# Editing a nanobody against a peptidase S26 domain

A tryptophan in a surface loop marks this site, with arginines and nonpolar side chains nearby. The target is a peptidase S26 domain-containing protein from Actinomycetota, possibly just one domain of it, and the binder is a nanobody. All structures and binding effects here are computed, so they may be mistaken.

Target: MASRAVGPRLEWVVRRLVVEGASMAPTYPPGERLTALRPWRRVREGDVVVVRDPRDPERWLLKRCVARRARWIEVRGDNEAASTDSRDFGPLDVADVAYVVPRPRPAPVAGPAALHGG

Starting nanobody: QVQLQESGGGLVQAGGSLRLSCKASGISFRANLNTWYRQAPGKERELVALILEDGSTYTVDSVKGRFTISRDNVQNTVYLEMNNLKPEDTAVYYCNAIDLERDEEYWGQGTQVTVSS

This is the structural model for those sequences.
Amino acid sequence: MASRAVGPRLEWVVRRLVVEGASMAPTYPPGERLTALRPWRRVREGDVVVVRDPRDPERWLLKRCVARRARWIEVRGDNEAASTDSRDFGPLDVADVAYVVPRPRPAPVAGPAALHGG
Amino acid sequence: QVQLQESGGGLVQAGGSLRLSCKASGISFRANLNTWYRQAPGKERELVALILEDGSTYTVDSVKGRFTISRDNVQNTVYLEMNNLKPEDTAVYYCNAIDLERDEEYWGQGTQVTVSS
Repeated sequence: MASRAVGPRLEWVVRRLVVEGASMAPTYPPGERLTALRPWRRVREGDVVVVRDPRDPERWLLKRCVARRARWIEVRGDNEAASTDSRDFGPLDVADVAYVVPRPRPAPVAGPAALHGG
Repeated sequence: QVQLQESGGGLVQAGGSLRLSCKASGISFRANLNTWYRQAPGKERELVALILEDGSTYTVDSVKGRFTISRDNVQNTVYLEMNNLKPEDTAVYYCNAIDLERDEEYWGQGTQVTVSS
């Protein structure tokens, strides 16, 4: 994979994405479109981030930062049953966060009907 | 009907200054990501600067210190202050807005900036 050359190529700053998979449902269901940016501030708890899958670098993941200790973050999908995340591959280096969603939707509030599945 | 209208472009001598404006109708910029892009003849469109809902800004290195993006939410207008202009800054400048709630993107028609040496 040719990296982008060093320099000010700026379409990298703003990325428009289509969600694949169910790990962030219902917050970001499959097919949902969203906008993400190169990190412009410190990544913090509650942020929704785009990272490469540490187990398959060809694959991108959309996850929520649920904890940060110094340079390390823990990420989880909002859909616990459908998410492969830090519970599976451990914490990630914040420097490996490729994009951050600038106006993240809040994680869903758990309710009895939502937990009962179908 | 959403429309973005750029203004403030024109011909200027190297070392000069221009202020571009982008006024929206049919949409409020309040919950938007606003970006200025430019496209020189024969080149790909490139990002110049952006401003986020919270007022945070990003400016590319080639214009950092010379260009400043700002937004007036009362006037529903985004600005690009361009100082110490160089012939390399010659391009059509485009205003872009992304409504981050609806993930809808809007473009202006562009305004020409020509910097003569």

Numbering is sequential along each chain. Edits always belong to the binder, and each mutant is built on the running best, initially the starting nanobody.

## 1. L33T/L50I/E53Y

L33 in CDR1 rests against target V14. In CDR2, L50 grazes target V13 and V14, and E53 forms a salt bridge with target R103. Given these edits, the variant is expected to fall short of the running best in binding the target. It cannot be placed reliably. Lost charge or altered nonpolar packing could be responsible.

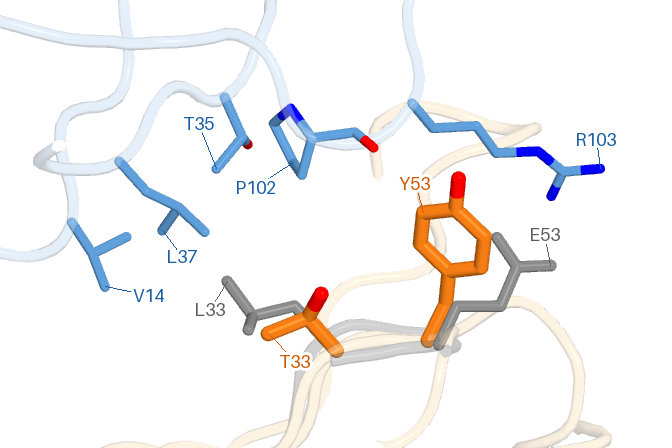
E53Y and L33T, overlaid on the earlier pose near target V14 and R103, with old side chains gray, new ones orange and target residues blue. These views use one predicted model apiece and draw its polar contacts as dashes; only those that persist from model to model count as bonds in the text.

## 2. E53L/D54I/L100I

E53 pairs with target R103, D54 in CDR2 brushes target W40, and L100 in CDR3 nestles against target T35, P102 and R103. Predicted binding, given these edits, drops. The pose is uncertain. Removing acids beside an arginine-rich surface may hurt, but so may reshaping L100.

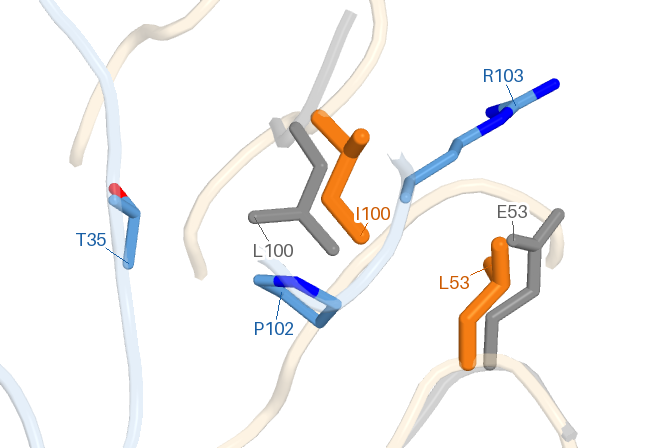
L100I and E53L, overlaid on the earlier pose near target T35, P102 and R103.

## 3. E101D

E101 in CDR3 lies against target R103 and forms a salt bridge with it. With E101D, modelled binding holds steady. The shorter aspartate gives up the packing but keeps the bridge, suggesting that charge matters more than length here. The edit is not kept.

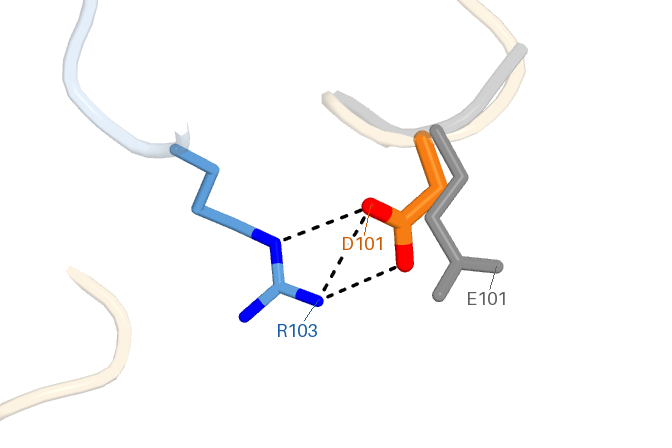
E101D beside target R103.

## 4. L100V

L100 contacts target T35, P102 and R103. Given L100V, the variant is expected to bind less well than the running best. No dependable pose emerges. Valine is shorter and branches next to the backbone, so it probably cannot fill the space as leucine does.

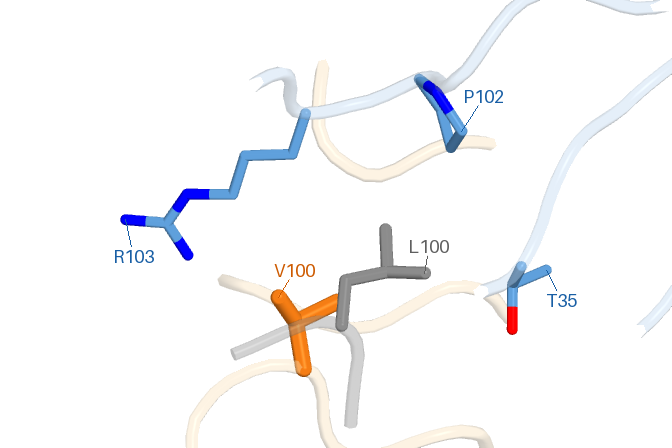
L100V, overlaid on the earlier pose near target T35, P102 and R103.

## 5. L50I

L50 only skims target V13 and V14. Predicted binding, given L50I, drops, and the binder's placement becomes unclear. Such faint contacts do not explain the result. Moving the side chain's branch may disturb how neighboring binder residues sit.

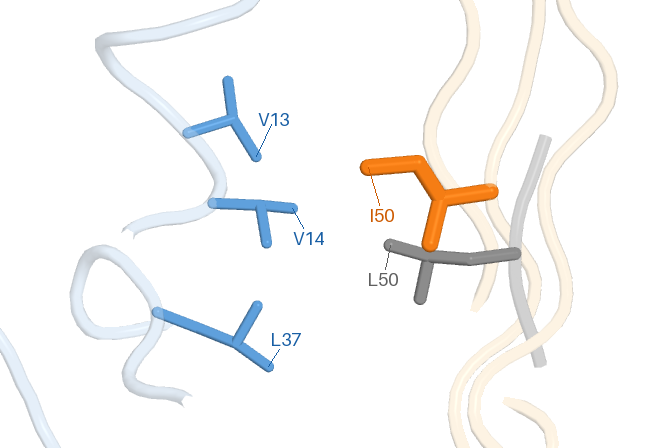
L50I near target V13, V14 and L37.

## 6. L50E/Y58I/E101P

L50 is close to target V13 and V14, Y58 in CDR2 leans on V13, and E101 pairs with target R103. With these edits, modelled binding weakens. There is no trustworthy pose. A charge beside nonpolar residues, a lost aromatic ring and a proline replacing an acid are all plausible causes.

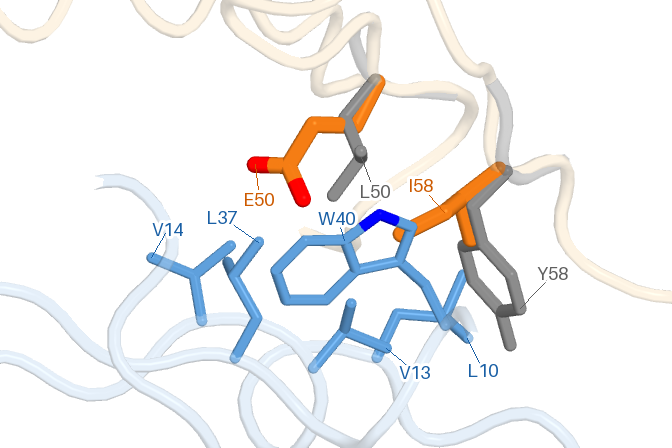
Y58I and L50E, overlaid on the earlier pose near target V13, V14 and L37.

## 7. L52A

L52 in CDR2 sits against target L37 and W40. Given L52A, the variant is expected to surpass the running best in binding the target, and it becomes the new running best.

Alanine still touches W40, while binder L33 now reaches L37. Binder E53 trades its salt bridge for a hydrogen bond to the backbone of target R103 and gains contact with P102. Binder D103 loses its contact with target L34 and its hydrogen bond to T35. The smaller side chain probably lets the binder settle into a better overall fit.

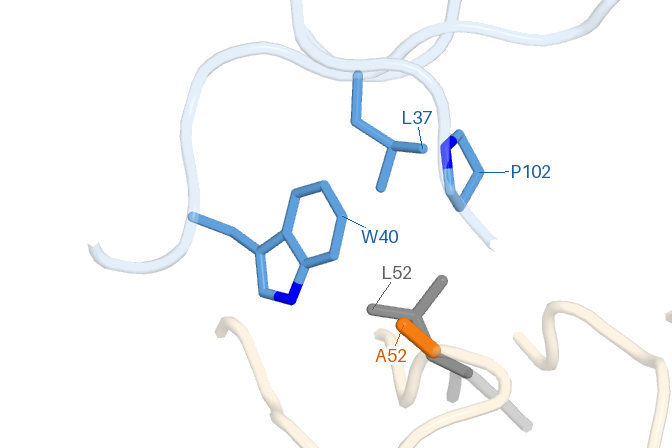
L52A beside target L37, W40 and P102.

## 8. L50Y

In the new running best, L50 meets target L37. Predicted binding, given L50Y, drops sharply, with no reliable pose. Tyrosine may be too bulky, but since isoleucine also fared poorly, this position seems to need leucine's particular shape.

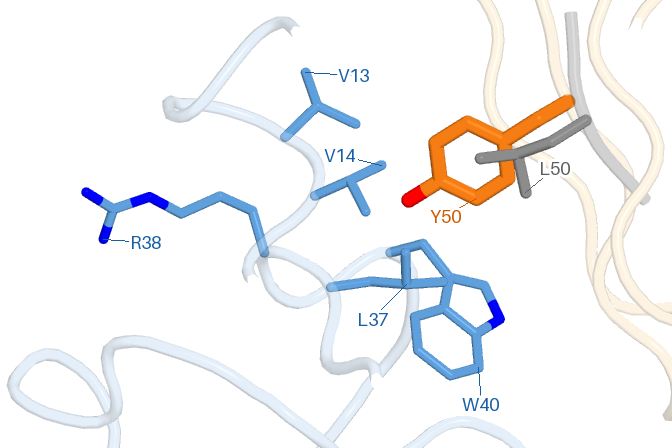
L50Y near target V13, V14, L37 and W40.

## 9. E53D

E53 lies along target P102 and R103, hydrogen bonding to the arginine's backbone. With E53D, modelled binding holds steady. Aspartate loses P102 and the backbone bond but forms a salt bridge with R103, apparently an even trade. The running best keeps glutamate.

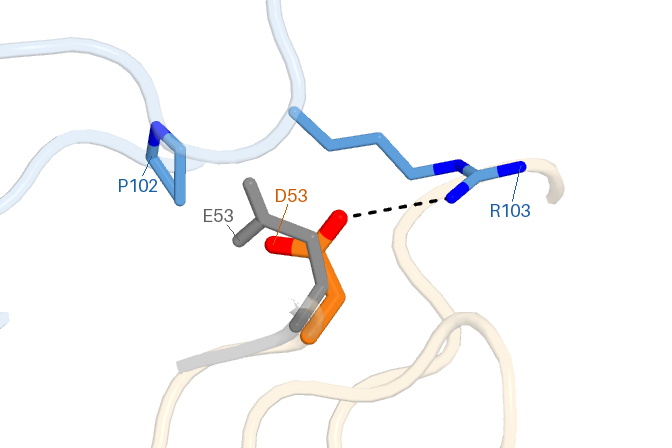
E53D beside target P102 and R103.

## 10. D54I

D54 now forms salt bridges with target R41 and R44. Given D54I, the variant is expected to fall far short of the running best, and its position on the target is unresolved. Isoleucine cannot pair with arginine, so the loss of charge is the likely cause.

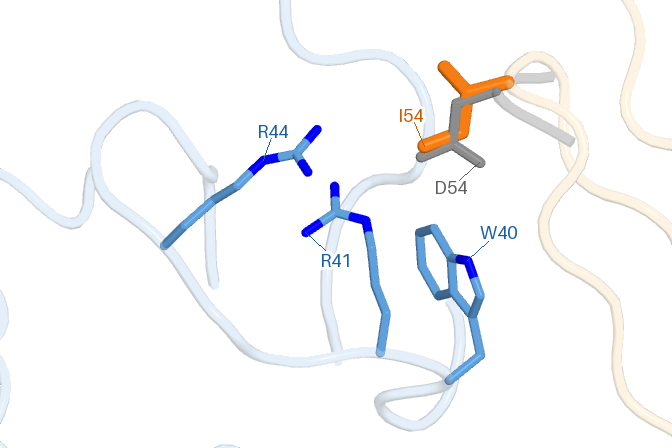
D54I near target W40, R41 and R44.

## 11. S56G

S56 in CDR2 hydrogen bonds to target W40. Predicted binding, given S56G, stays level. Glycine hardly reaches the tryptophan, but binder D54 now lies against it and makes a hydrogen bond, which may compensate. The edit is not kept.

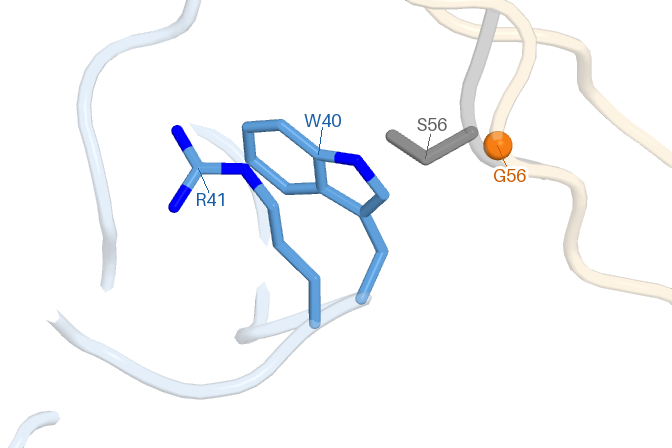
S56G beside target W40 and R41.

## 12. L50I/D54T/I98F

L50 touches target L37, D54 pairs with target R41 and R44, and I98 in CDR3 lightly contacts target V14, R16 and T35. With these edits, modelled binding weakens greatly. No pose is convincing. L50I and removal of the D54 charge were each unfavorable before, so phenylalanine's own effect remains unknown.

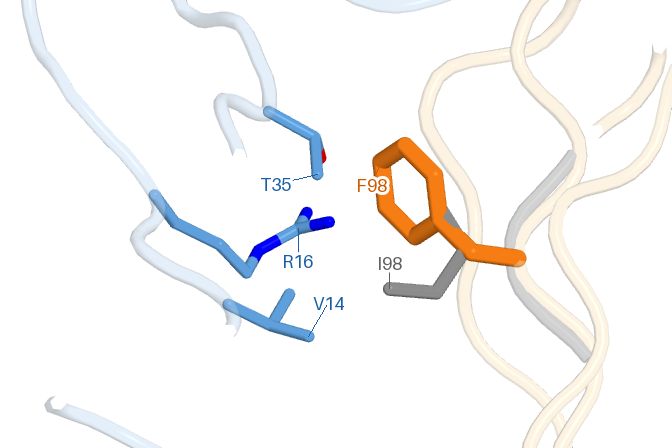
I98F, overlaid on the earlier pose near target V14, R16 and T35.

## 13. E101D

In the L52A background, E101 still rests on target R103 and pairs with its charge. Given E101D, the variant is expected to equal the running best in binding the target. Again only the salt bridge remains, and it appears sufficient. Glutamate stays.

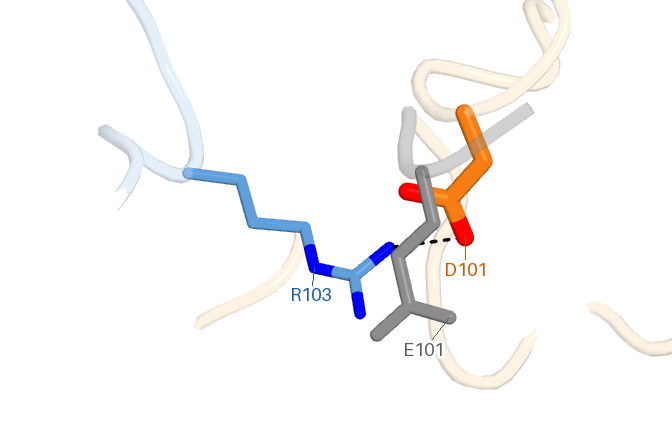
E101D next to target R103.

## 14. E53G/T57F/I98T

E53 contacts target P102 and R103, T57 in CDR2 grazes target W40, and I98 skims target V14, R16 and T35. Predicted binding, given these edits, drops steeply, leaving the pose in doubt. Deleting the side chain that meets R103 may contribute, but the edits cannot be separated.

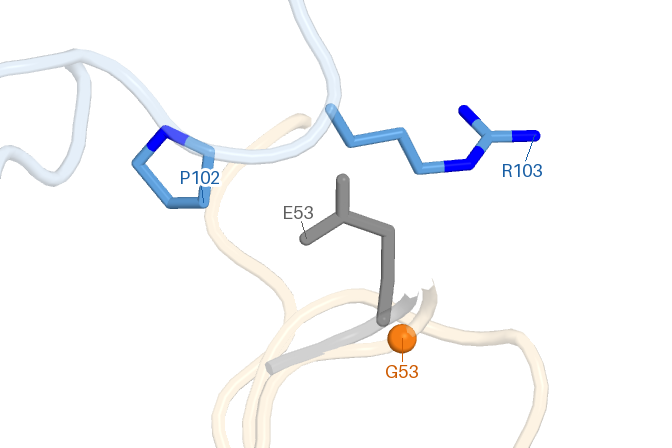
E53G, overlaid on the earlier pose near target P102 and R103.

## 15. D103Q

Binder D103 in CDR3 forms a salt bridge with target R16. With D103Q, modelled binding improves greatly, and this mutant becomes the running best.

Q103 makes hydrogen bonds with target R16 and T35, including backbone-mediated ones, and lies against target R33 and L34. Glutamine is longer than aspartate, and its amide can both donate and accept hydrogen bonds. That probably suits these target strands well enough to outweigh the lost salt bridge.

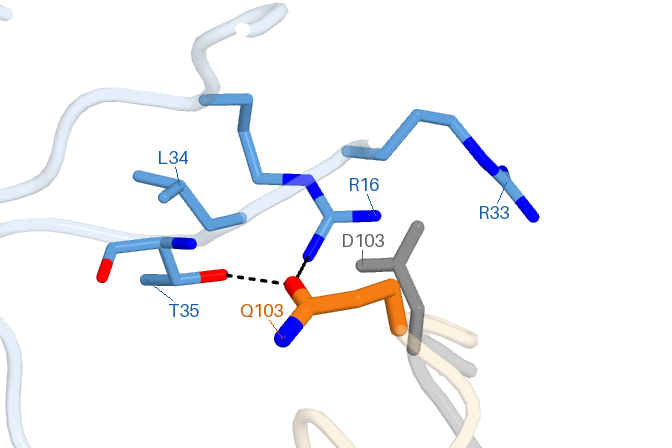
D103Q among target R16, R33, L34 and T35.

## 16. Y58L

Y58 leans on target V13, in a helix. Given Y58L, the variant is expected to match the running best. Leucine contacts target W40 instead, so one nonpolar contact seems to substitute for another. Tyrosine is retained.

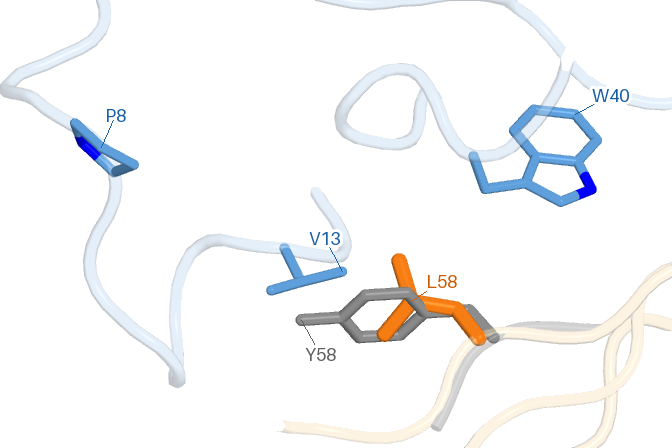
Y58L near target P8, V13 and W40.

## 17. A31G/E53D/S56G

A31 in CDR1 brushes target R103, E53 rests against that arginine, and S56 hydrogen bonds to target W40. Predicted binding, given these edits, rises, and the whole set is kept.

The G31 backbone and binder N32 now hydrogen bond to R103, while D53 contacts P102 and R103 and bonds to the arginine's backbone. As G56 gives up its bond to W40, binder D54 takes over. Binder L50 loses contact with target L37, D54 its bridge to R44, and E101 its packing against R103.

Closer engagement of R103 may explain the gain. E53D and S56G were each neutral in an earlier background, but A31G was never tested alone, so no single edit can take the credit.

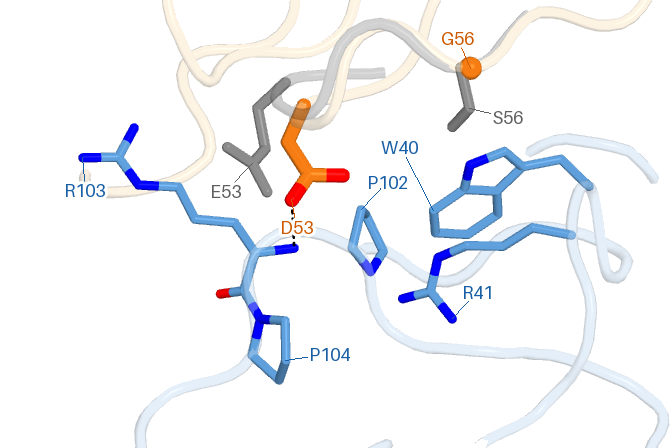
E53D and S56G near target W40, R41, P102 and R103.

## What this target wants

The best design carries A31G/L52A/E53D/S56G/D103Q. It has a confidently modelled interface and is predicted to bind far better than the starting nanobody.

Final nanobody: QVQLQESGGGLVQAGGSLRLSCKASGISFRGNLNTWYRQAPGKERELVALIADDGGTYTVDSVKGRFTISRDNVQNTVYLEMNNLKPEDTAVYYCNAIDLERQEEYWGQGTQVTVSS

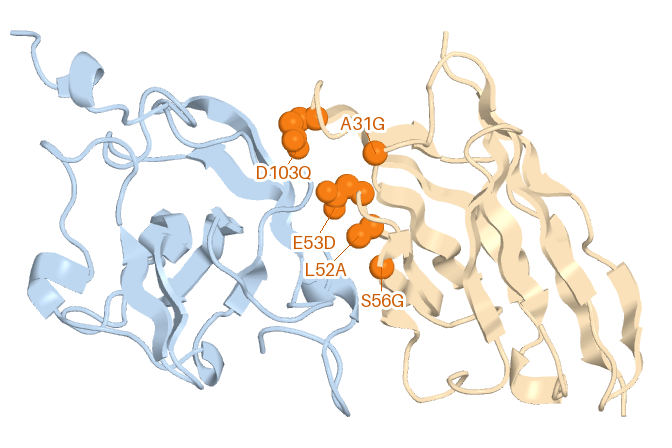
The final complex, with the target pale blue, the binder pale orange and the changed side chains as orange spheres.

Around target R103, the predictions favor acids at binder positions 53 and 101, where either length serves, and leucine at 100, which also covers target T35 and P102. Binder G31 and N32 add hydrogen bonds. Along target R16 and R33 through T35, they strongly favor glutamine over aspartate at binder position 103.

At target W40 and R41, they favor a small alanine at binder position 52 and aspartate at 54, with serine or glycine at 56. Binder L33, framework L47 and Y58 cover the nonpolar patch of target V13, V14 and L37, and leucine is also tolerated at 58.

The predictions argue against shortening binder L100 to valine, replacing the D54 acid with a nonpolar group, or exchanging L50 for isoleucine or tyrosine, however slight its contact with the target appears.